A methionine on a helix near the target's C-terminus, with an isoleucine and a leucine close by, offered a hydrophobic patch in an otherwise largely polar site. The target was a thioredoxin domain-containing protein from Cytophagales, possibly one domain of it, and the binder was a helical minibinder of 69 residues. All structures and outcomes here came from computational prediction, and none from experiment.

Target sequence: MFSLFTTSKKGQPSVVKKPSKPRFAARLIIVKRHADWCAASKVMTPVFNDLKNRFDGREVLFVDFNYTNNTSRYQSDLLATALGVDRSVKKHAGTGFILLIDAETKQVIEKFTRRQSFEEMVNLVKDRLLESLEREKMIAQLQKEAGKGK

Starting binder: QLSRIQQLAERLKAQTDRQLERSREIIREDREESGEGEDDEEEAEEYAELLSEETGELFRIARKALSSA

Co-folded model of the target and the binder:
């Protein structure tokens, strides 16, 4: 006799230890809220691109949320949900600005508009990257200290 | 070691608290003087609660080590 199906039963209730949810490789998520009909969005587009270039190769994920029409809005909402930032981004209605989000806590920790200079934005991103690294080191050290068998 | 674990947990909490306060400040600034703009403290509390579970676990470890001393 022969096997007709390849069915797999996945039921191992005694083992619930899945790997920890993988973190993004990013420490920060930088979101541009954009609409083509928004003049501030047009002003902020070169700023967003300049930030992308300045932090190329760093642990920063750049995302454009475009709200110009229903299709782009749906795509943006889906991506925000996938990144886990949908609740935080929702608190900041409108377009024409940039949000700096901590990738672990999902909190919006800076908002950039044309009121800041580009170098002020760069300095803030650098500072938040250092804080993210410091937090990672504190957590690793706590885990190490808690794991010692004294 | 107990003091070290507690110090690290307190520093982590302080950093988290600063992030939450910064986030609330940005929302406040966005509201300007819009009257009864909805305060989204409920969502901030929910997000803080998720983060607090990890921080709380570290605090529970620190407190347990302290009671054993």
């Amino acid at each position: 006799m022969f096997s007709l199906f390849t069915t797999s039963k996945k039921g191992q209730p005694s083992v619930v230890k899945k790997p920890s949810k993988p973190r993004f490789a990013a420490r920060l998520i930088i979101v541009k809220r954009h609409a083509d009909w928004c003049a501030a969005s047009k002003v902020m587009t070169p700023v967003f691109n300049d930030l992308k270039n300045r932090f190329d190769g760093r642990e920063v994920l750049f995302v454009d949320f475009n709200y110009t029409n229903n299709t782009s809005r749906y795509q943006s909402d889906l991506l925000a949900t996938a990144l886990g930032v949908d609740r935080s981004v929702k608190k900041h209605a409108g377009t024409g600005f940039i949000l700096l989000i901590d990738a672990e806590t999902k909190q919006v920790i800076e908002k950039f508009t044309r009121r800041q200079s580009f170098e002020e934005m760069v300095n803030l991103v650098k500072d938040r990257l250092l804080e993210s690294l410091e937090r990672e080191k504190m957590i690793a050290q706590l885990q190490k200290e808690a794991g010692k068998g004294k | 070691q107990l003091s070290r674990i507690q110090q690290l947990a307190e520093r982590l909490k302080a950093q988290t608290d600063r992030q939450l306060e910064r986030s609330r400040e940005i929302i406040r600034e966005d509201r300007e003087e819009s009257g009864e703009g909805e305060d989204d403290e409920e969502e901030a509390e929910e997000y803080a609660e998720l983060l607090s579970e990890e921080t709380g676990e570290l605090f529970r470890i620190a407190r347990k080590a302290l009671s054993s001393a």

At the start, the binder's first helix ran from the target's Met138 and Leu142 across the strand carrying Gln107 to Lys111, while its second helix made sparser contacts. Each round mutated the baseline, meaning the best binder so far. Residues numbered above 69 always belong to the target.

## Round 1: Leu8Thr

With Leu8Thr, the binder was predicted to bind far more avidly. Threonine kept leucine's packing against Met138, Gln141 and Leu142 and added a hydrogen bond to Gln141. A small side chain with both a methyl and a hydroxyl plausibly suited this partly polar surface. The pose also shifted, bringing binder Ala9 onto Leu142 and Leu58 onto Arg135, so the new bond may not have been the whole explanation. This became the baseline.

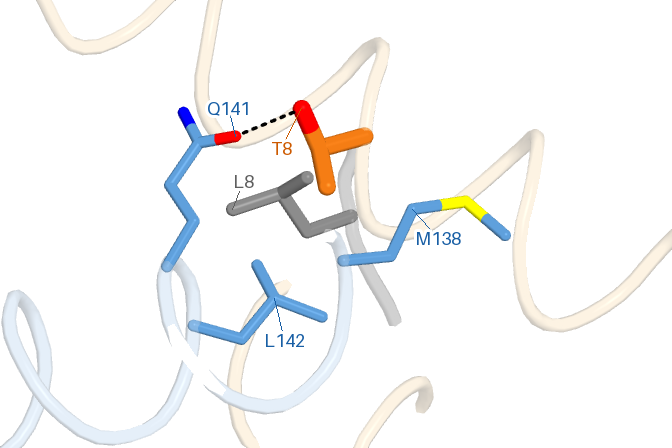
Leu8Thr beside Met138, Gln141 and Leu142, with the old side chain in gray, the new one in orange and target residues in blue. These views use one predicted model apiece and draw its polar contacts as dashes; a bond that most other predictions lack is treated as absent in the text.

## Round 2: Asp30Ser

Asp30Ser left predicted affinity about where it was. Aspartate's hydrogen bond to His92 and salt bridge with Lys111 gave way to a hydrogen bond to Lys111, suggesting that a neutral polar group could serve here. The baseline stood.

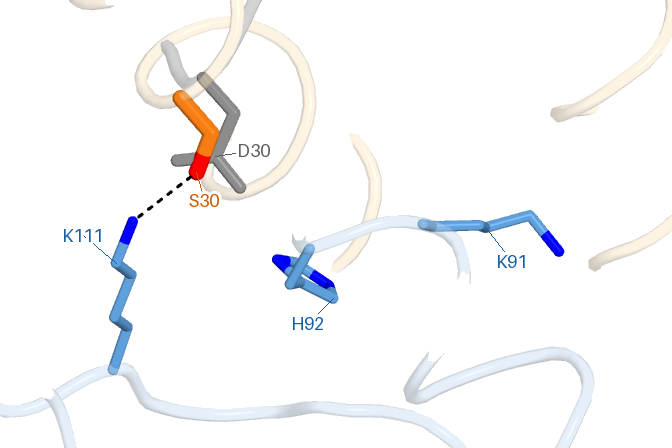
Asp30Ser with target Lys91, His92 and Lys111.

## Round 3: Ile26Val

The Ile26Val variant was predicted to lose a great deal of affinity. Isoleucine, on the first helix, had rested against His92 and the stretch from Val108 to Lys111. Valine, one carbon shorter, reached only His92, and binder Leu58 and Ile61 also lost their packing. Reduced coverage of the strand may have contributed. Ile26 stayed.

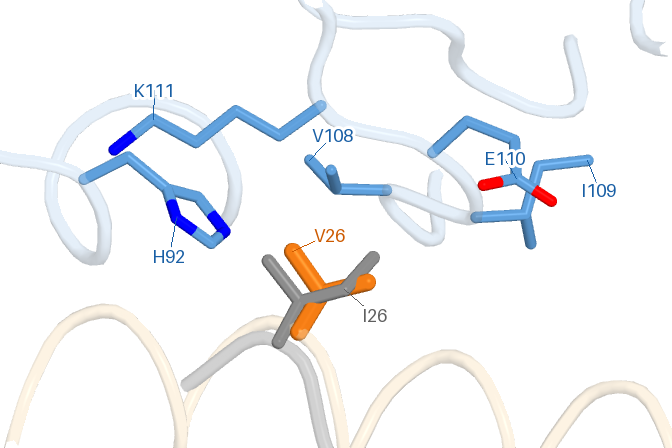
Ile26Val with target His92 and Val108 through Lys111.

## Round 4: Ile61Leu

The modelled complex bearing Ile61Leu was much looser than the baseline. From the second helix, isoleucine had packed against Ile139 and Leu142, whereas leucine found no stable partner. The pose moved, and binder Leu58 left Arg135. As the two side chains are isomers, shape probably mattered more than hydrophobicity. The mutation was dropped.

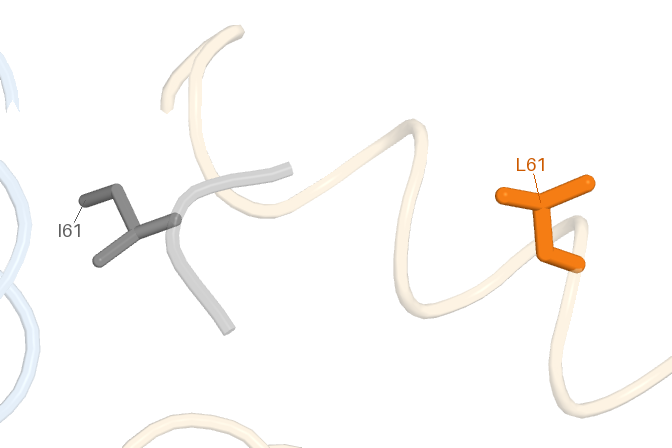
Ile61Leu, with the old binder laid onto the new pose and no target residue near enough to draw.

## Round 5: Ile5Lys

Ile5Lys pushed predicted binding essentially nowhere. Both side chains, near the start of the first helix, lay against Glu145, and lysine formed no salt bridge despite its opposite charge. The baseline was unchanged.

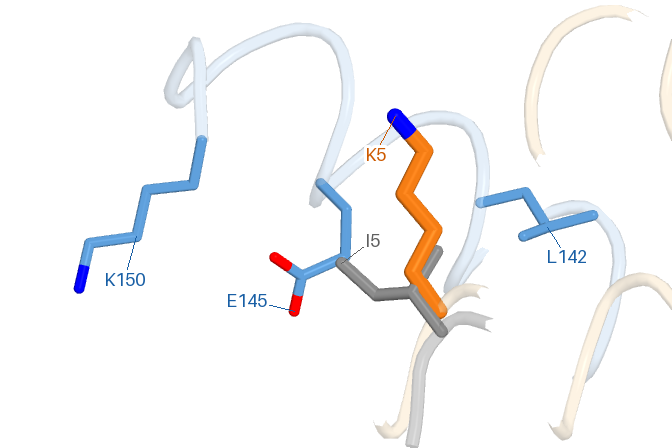
Ile5Lys with target Leu142, Glu145 and Lys150.

## Round 6: Ile5Leu

With Ile5Leu, the binder was expected to bind less avidly. Leucine still lay against Glu145, so the local contact did not explain the decline. Farther away, binder Leu58 and Ile61 lost their packing and Glu49 lost its salt bridge with Lys91. Leucine was not kept.

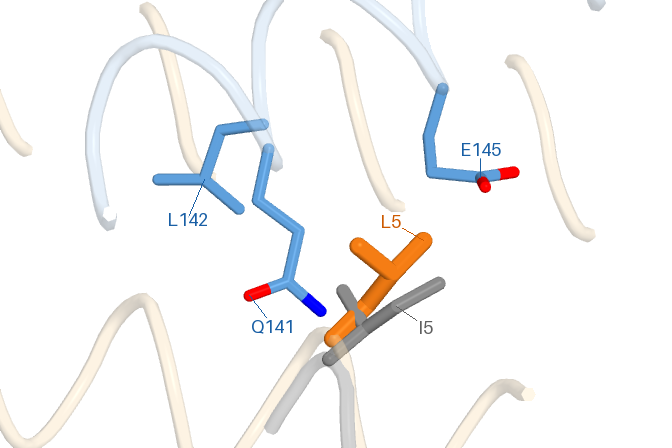
Ile5Leu with target Gln141, Leu142 and Glu145.

## Round 7: Leu12Met, Glu33Lys, Glu49Ala and Leu50Val

Under Leu12Met, Glu33Lys, Glu49Ala and Leu50Val together, predicted affinity fell far below the baseline. The variant could not be placed reliably on the target, leaving no new contacts to read. Previously, Leu12 had packed against Arg135 and Met138, Glu49 had paired with Lys91, and Leu50 had made a backbone hydrogen bond with Gln107, while Glu33 had no lasting contact. No single mutation could be blamed, and all were discarded.

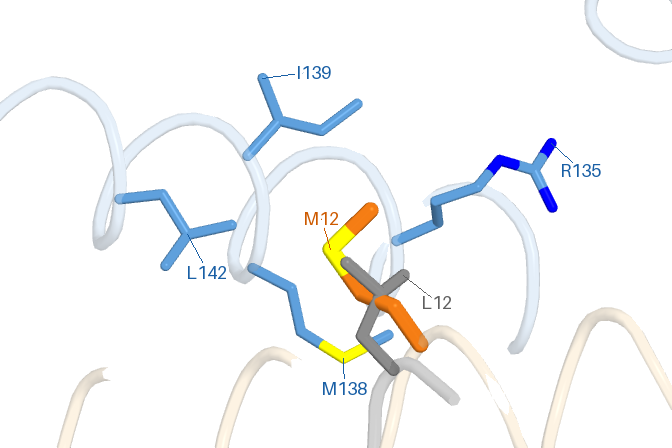
Leu12Met with target Arg135, Met138, Ile139 and Leu142.

## Round 8: Arg4Thr, Ile5Lys, Leu20Met and Ile27Tyr

The variant combining Arg4Thr, Ile5Lys, Leu20Met and Ile27Tyr was predicted to gain affinity. Along the first helix, Thr4 gave up arginine's faint touch on Gln141, Lys5 stayed against Glu145, and Met20 grazed Gln107. Tyr27 replaced isoleucine against Lys91, where a ring can lie along the lysine's hydrocarbon stem.

On the second helix, Glu46 took over the Lys91 salt bridge from Glu49, Tyr47 also met Lys91, and Leu50 reached Arg87. Ile5Lys had been neutral alone, but the gain could not be assigned to any one change. All four entered the baseline.

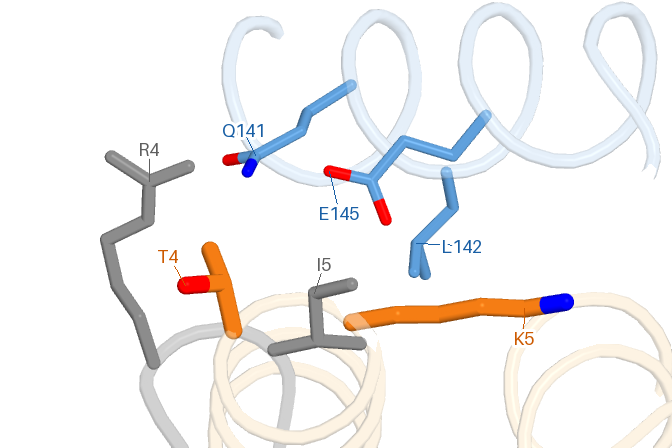
Ile5Lys and Arg4Thr with target Gln141, Leu142 and Glu145.

## Round 9: Ile26Val

On this baseline, the modelled complex bearing Ile26Val was about as tight as with isoleucine. Valine kept only the Glu110 contact, while binder Arg22 gained a hydrogen bond to the Ile109 backbone and Asp30 packed against His92. These neighbors may have compensated, although Arg22 had gained the same bond in round 3. Ile26 was retained.

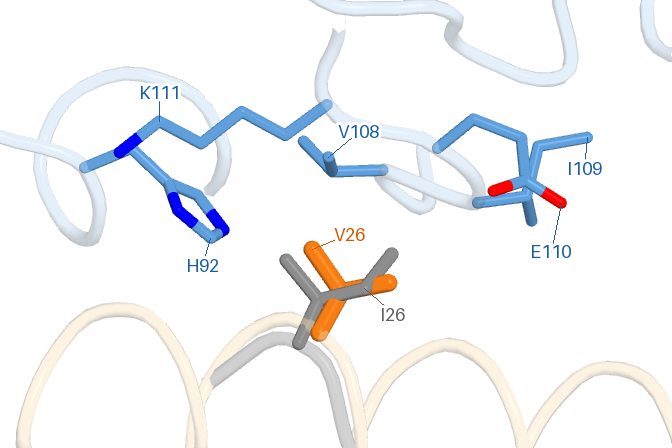
Ile26Val with target His92 and Val108 through Lys111.

## Round 10: Glu54Tyr

Glu54Tyr pushed predicted binding downward. Glutamate, on the second helix, had hydrogen bonded to Ser88 while lying against Thr105, Lys106 and Gln107. Tyrosine kept that packing but bonded to the Gly84 backbone instead, and binder Leu51 lost its backbone hydrogen bond with Gln107. The ring may have been too bulky for this spot. The baseline held.

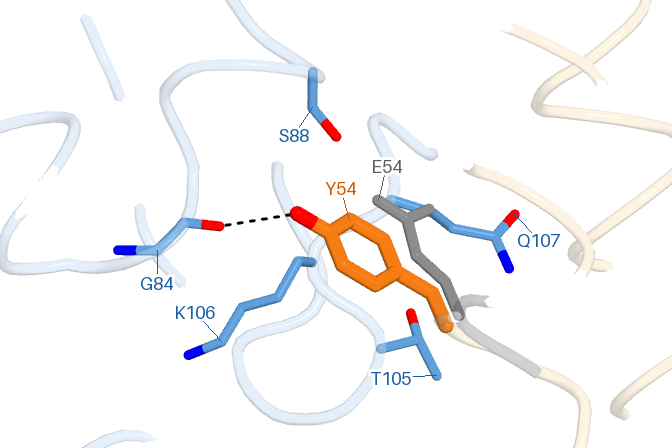
Glu54Tyr with target Gly84, Ser88, Thr105, Lys106 and Gln107.

## Round 11: Glu54Asp

With Glu54Asp, the binder was expected to bind much as before. The shorter acid kept Thr105 and Gln107 but lost Ser88 and Lys106, and the bond between binder Leu51 and Gln107 again disappeared. Losing those hydrogen bonds therefore seemed insufficient to explain tyrosine's result. Aspartate was not adopted.

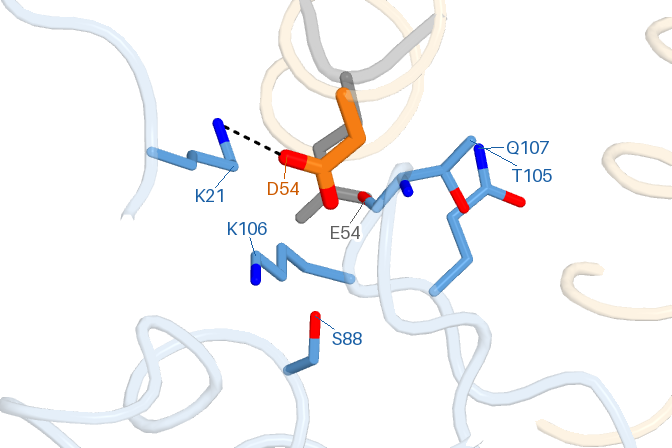
Glu54Asp with target Lys21, Ser88, Thr105, Lys106 and Gln107.

## Round 12: Glu54Gln

Glu54Gln improved predicted affinity over the baseline. Glutamine preserved glutamate's Ser88 hydrogen bond and packing, while binder Gln19 gained hydrogen bonds to Gln107 and Arg135. In the starting pose Glu54 had sat near the like-charged Glu104, so shedding the charge while keeping the shape may have helped. That reading fitted both aspartate, which remained charged, and tyrosine, which was neutral but bulky. Gln54 was carried forward.

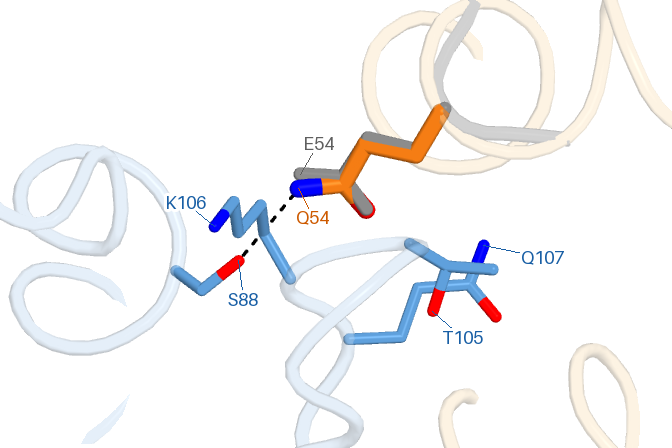
Glu54Gln with target Ser88, Thr105, Lys106 and Gln107.

## Round 13: Thr8Ile, Arg22Tyr, Leu50Tyr and Leu51Ser

The variant carrying Thr8Ile, Arg22Tyr, Leu50Tyr and Leu51Ser was predicted to lose much of its affinity. Ile8 packed as threonine had but could not hydrogen bond to Gln141. Tyr22 lay against Arg128, removing a like-charge pairing but giving up Ile109 and the Glu110 salt bridge. Tyr50 stayed on Arg87 and added a bond to the Gly84 backbone, while Ser51 only brushed Gln107, which leucine had gripped. Any of these changes might have contributed, and none was kept.

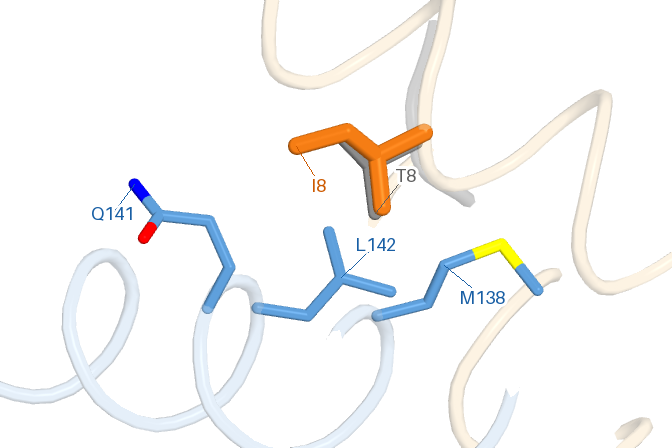
Thr8Ile with target Met138, Gln141 and Leu142.

## Round 14: Ile26Val

With Gln54 now present, the complex bearing Ile26Val was computed to be far looser than the baseline. Isoleucine had covered His92, Ile109, Glu110 and Lys111, but the valine variant yielded no trustworthy pose. The contacts did not explain why this baseline differed so much from that of round 9. Valine's effect appeared to depend on context, and Ile26 remained.

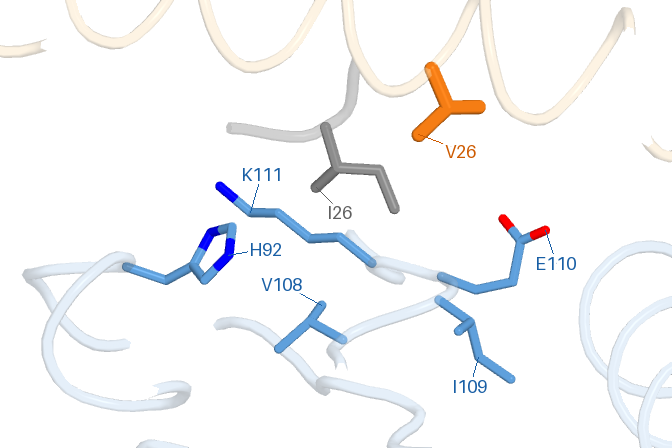
Ile26Val, with the variant laid onto the earlier design's pose, beside target His92 and Val108 through Lys111.

## Round 15: Lys5Met, Gln15Trp, Met20Ala and Ile61Lys

Together, Lys5Met, Gln15Trp, Met20Ala and Ile61Lys pushed predicted binding downward. Met5 reached Ala146 as well as Glu145. Trp15 traded glutamine's hydrogen bond to the Glu131 backbone for packing against Glu131, Arg135 and Met138, and Ala20 grazed Gln107 as methionine had. Lys61 left Ile139 and Leu142 and only skimmed Glu104. That loss echoed round 4, though it was not isolated here. The set was discarded.

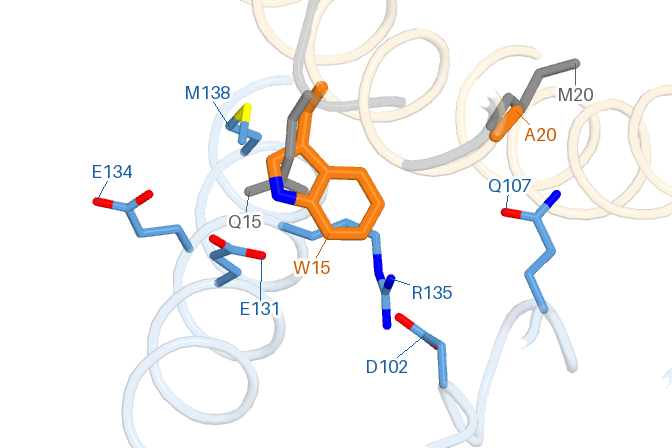
Gln15Trp and Met20Ala with target Asp102, Gln107, Glu131, Glu134, Arg135 and Met138.

## Round 16: Asp30Ser

With Asp30Ser, the binder was expected to bind about as avidly as the baseline. Serine again replaced aspartate's contacts with His92 and Lys111 by a hydrogen bond to Lys111, and binder Glu43 gained a salt bridge with Lys91. Asp30 stayed.

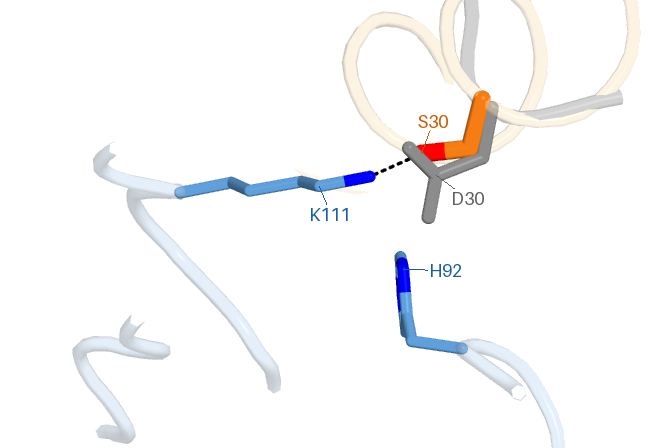
Asp30Ser with target His92 and Lys111.

## The best design and the target's preferences

The best design came from round 12 and carried Arg4Thr, Ile5Lys, Leu8Thr, Leu20Met, Ile27Tyr and Glu54Gln. Its interface was modelled with confidence, and it was predicted to bind far better than the starting binder.

Final binder: QLSTKQQTAERLKAQTDRQMERSREIYREDREESGEGEDDEEEAEEYAELLSEQTGELFRIARKALSSA

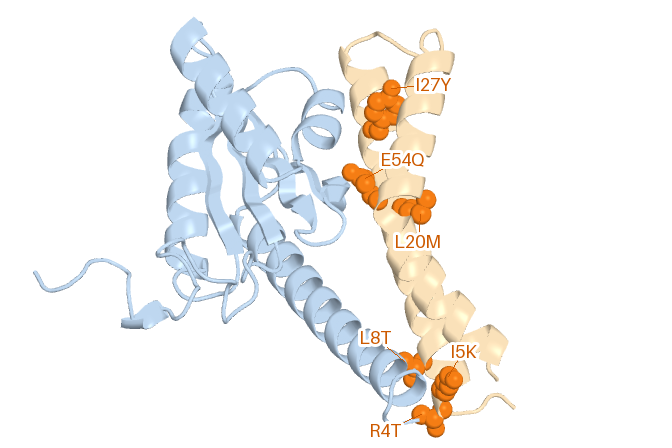
The whole final complex, with the target in pale blue, the binder in pale orange and the side chains that differ from the start as orange spheres.

On the target helix bearing Met138, Ile139 and Leu142, the predictions favored hydrophobic packing from binder Leu12, Leu58 and Ile61, with a small hydroxyl-bearing residue at position 8 to meet Gln141. Along the strand, they favored isoleucine at 26 and a neutral amide of glutamate's length at 54, between Ser88 and Gln107.

The best model also used binder Gln19 for hydrogen bonds, Arg22 against Glu110, Tyr27 and Tyr47 against Lys91, and acidic residues facing Arg87, Lys91 and Arg115, though none of these was tested alone. Position 30 accepted aspartate or serine, and position 5 isoleucine or lysine.

The predictions argued against tyrosine at 54, leucine at 5 or 61, and valine at 26, which was at best neutral. Even swaps between similar hydrophobic side chains could carry a large predicted cost.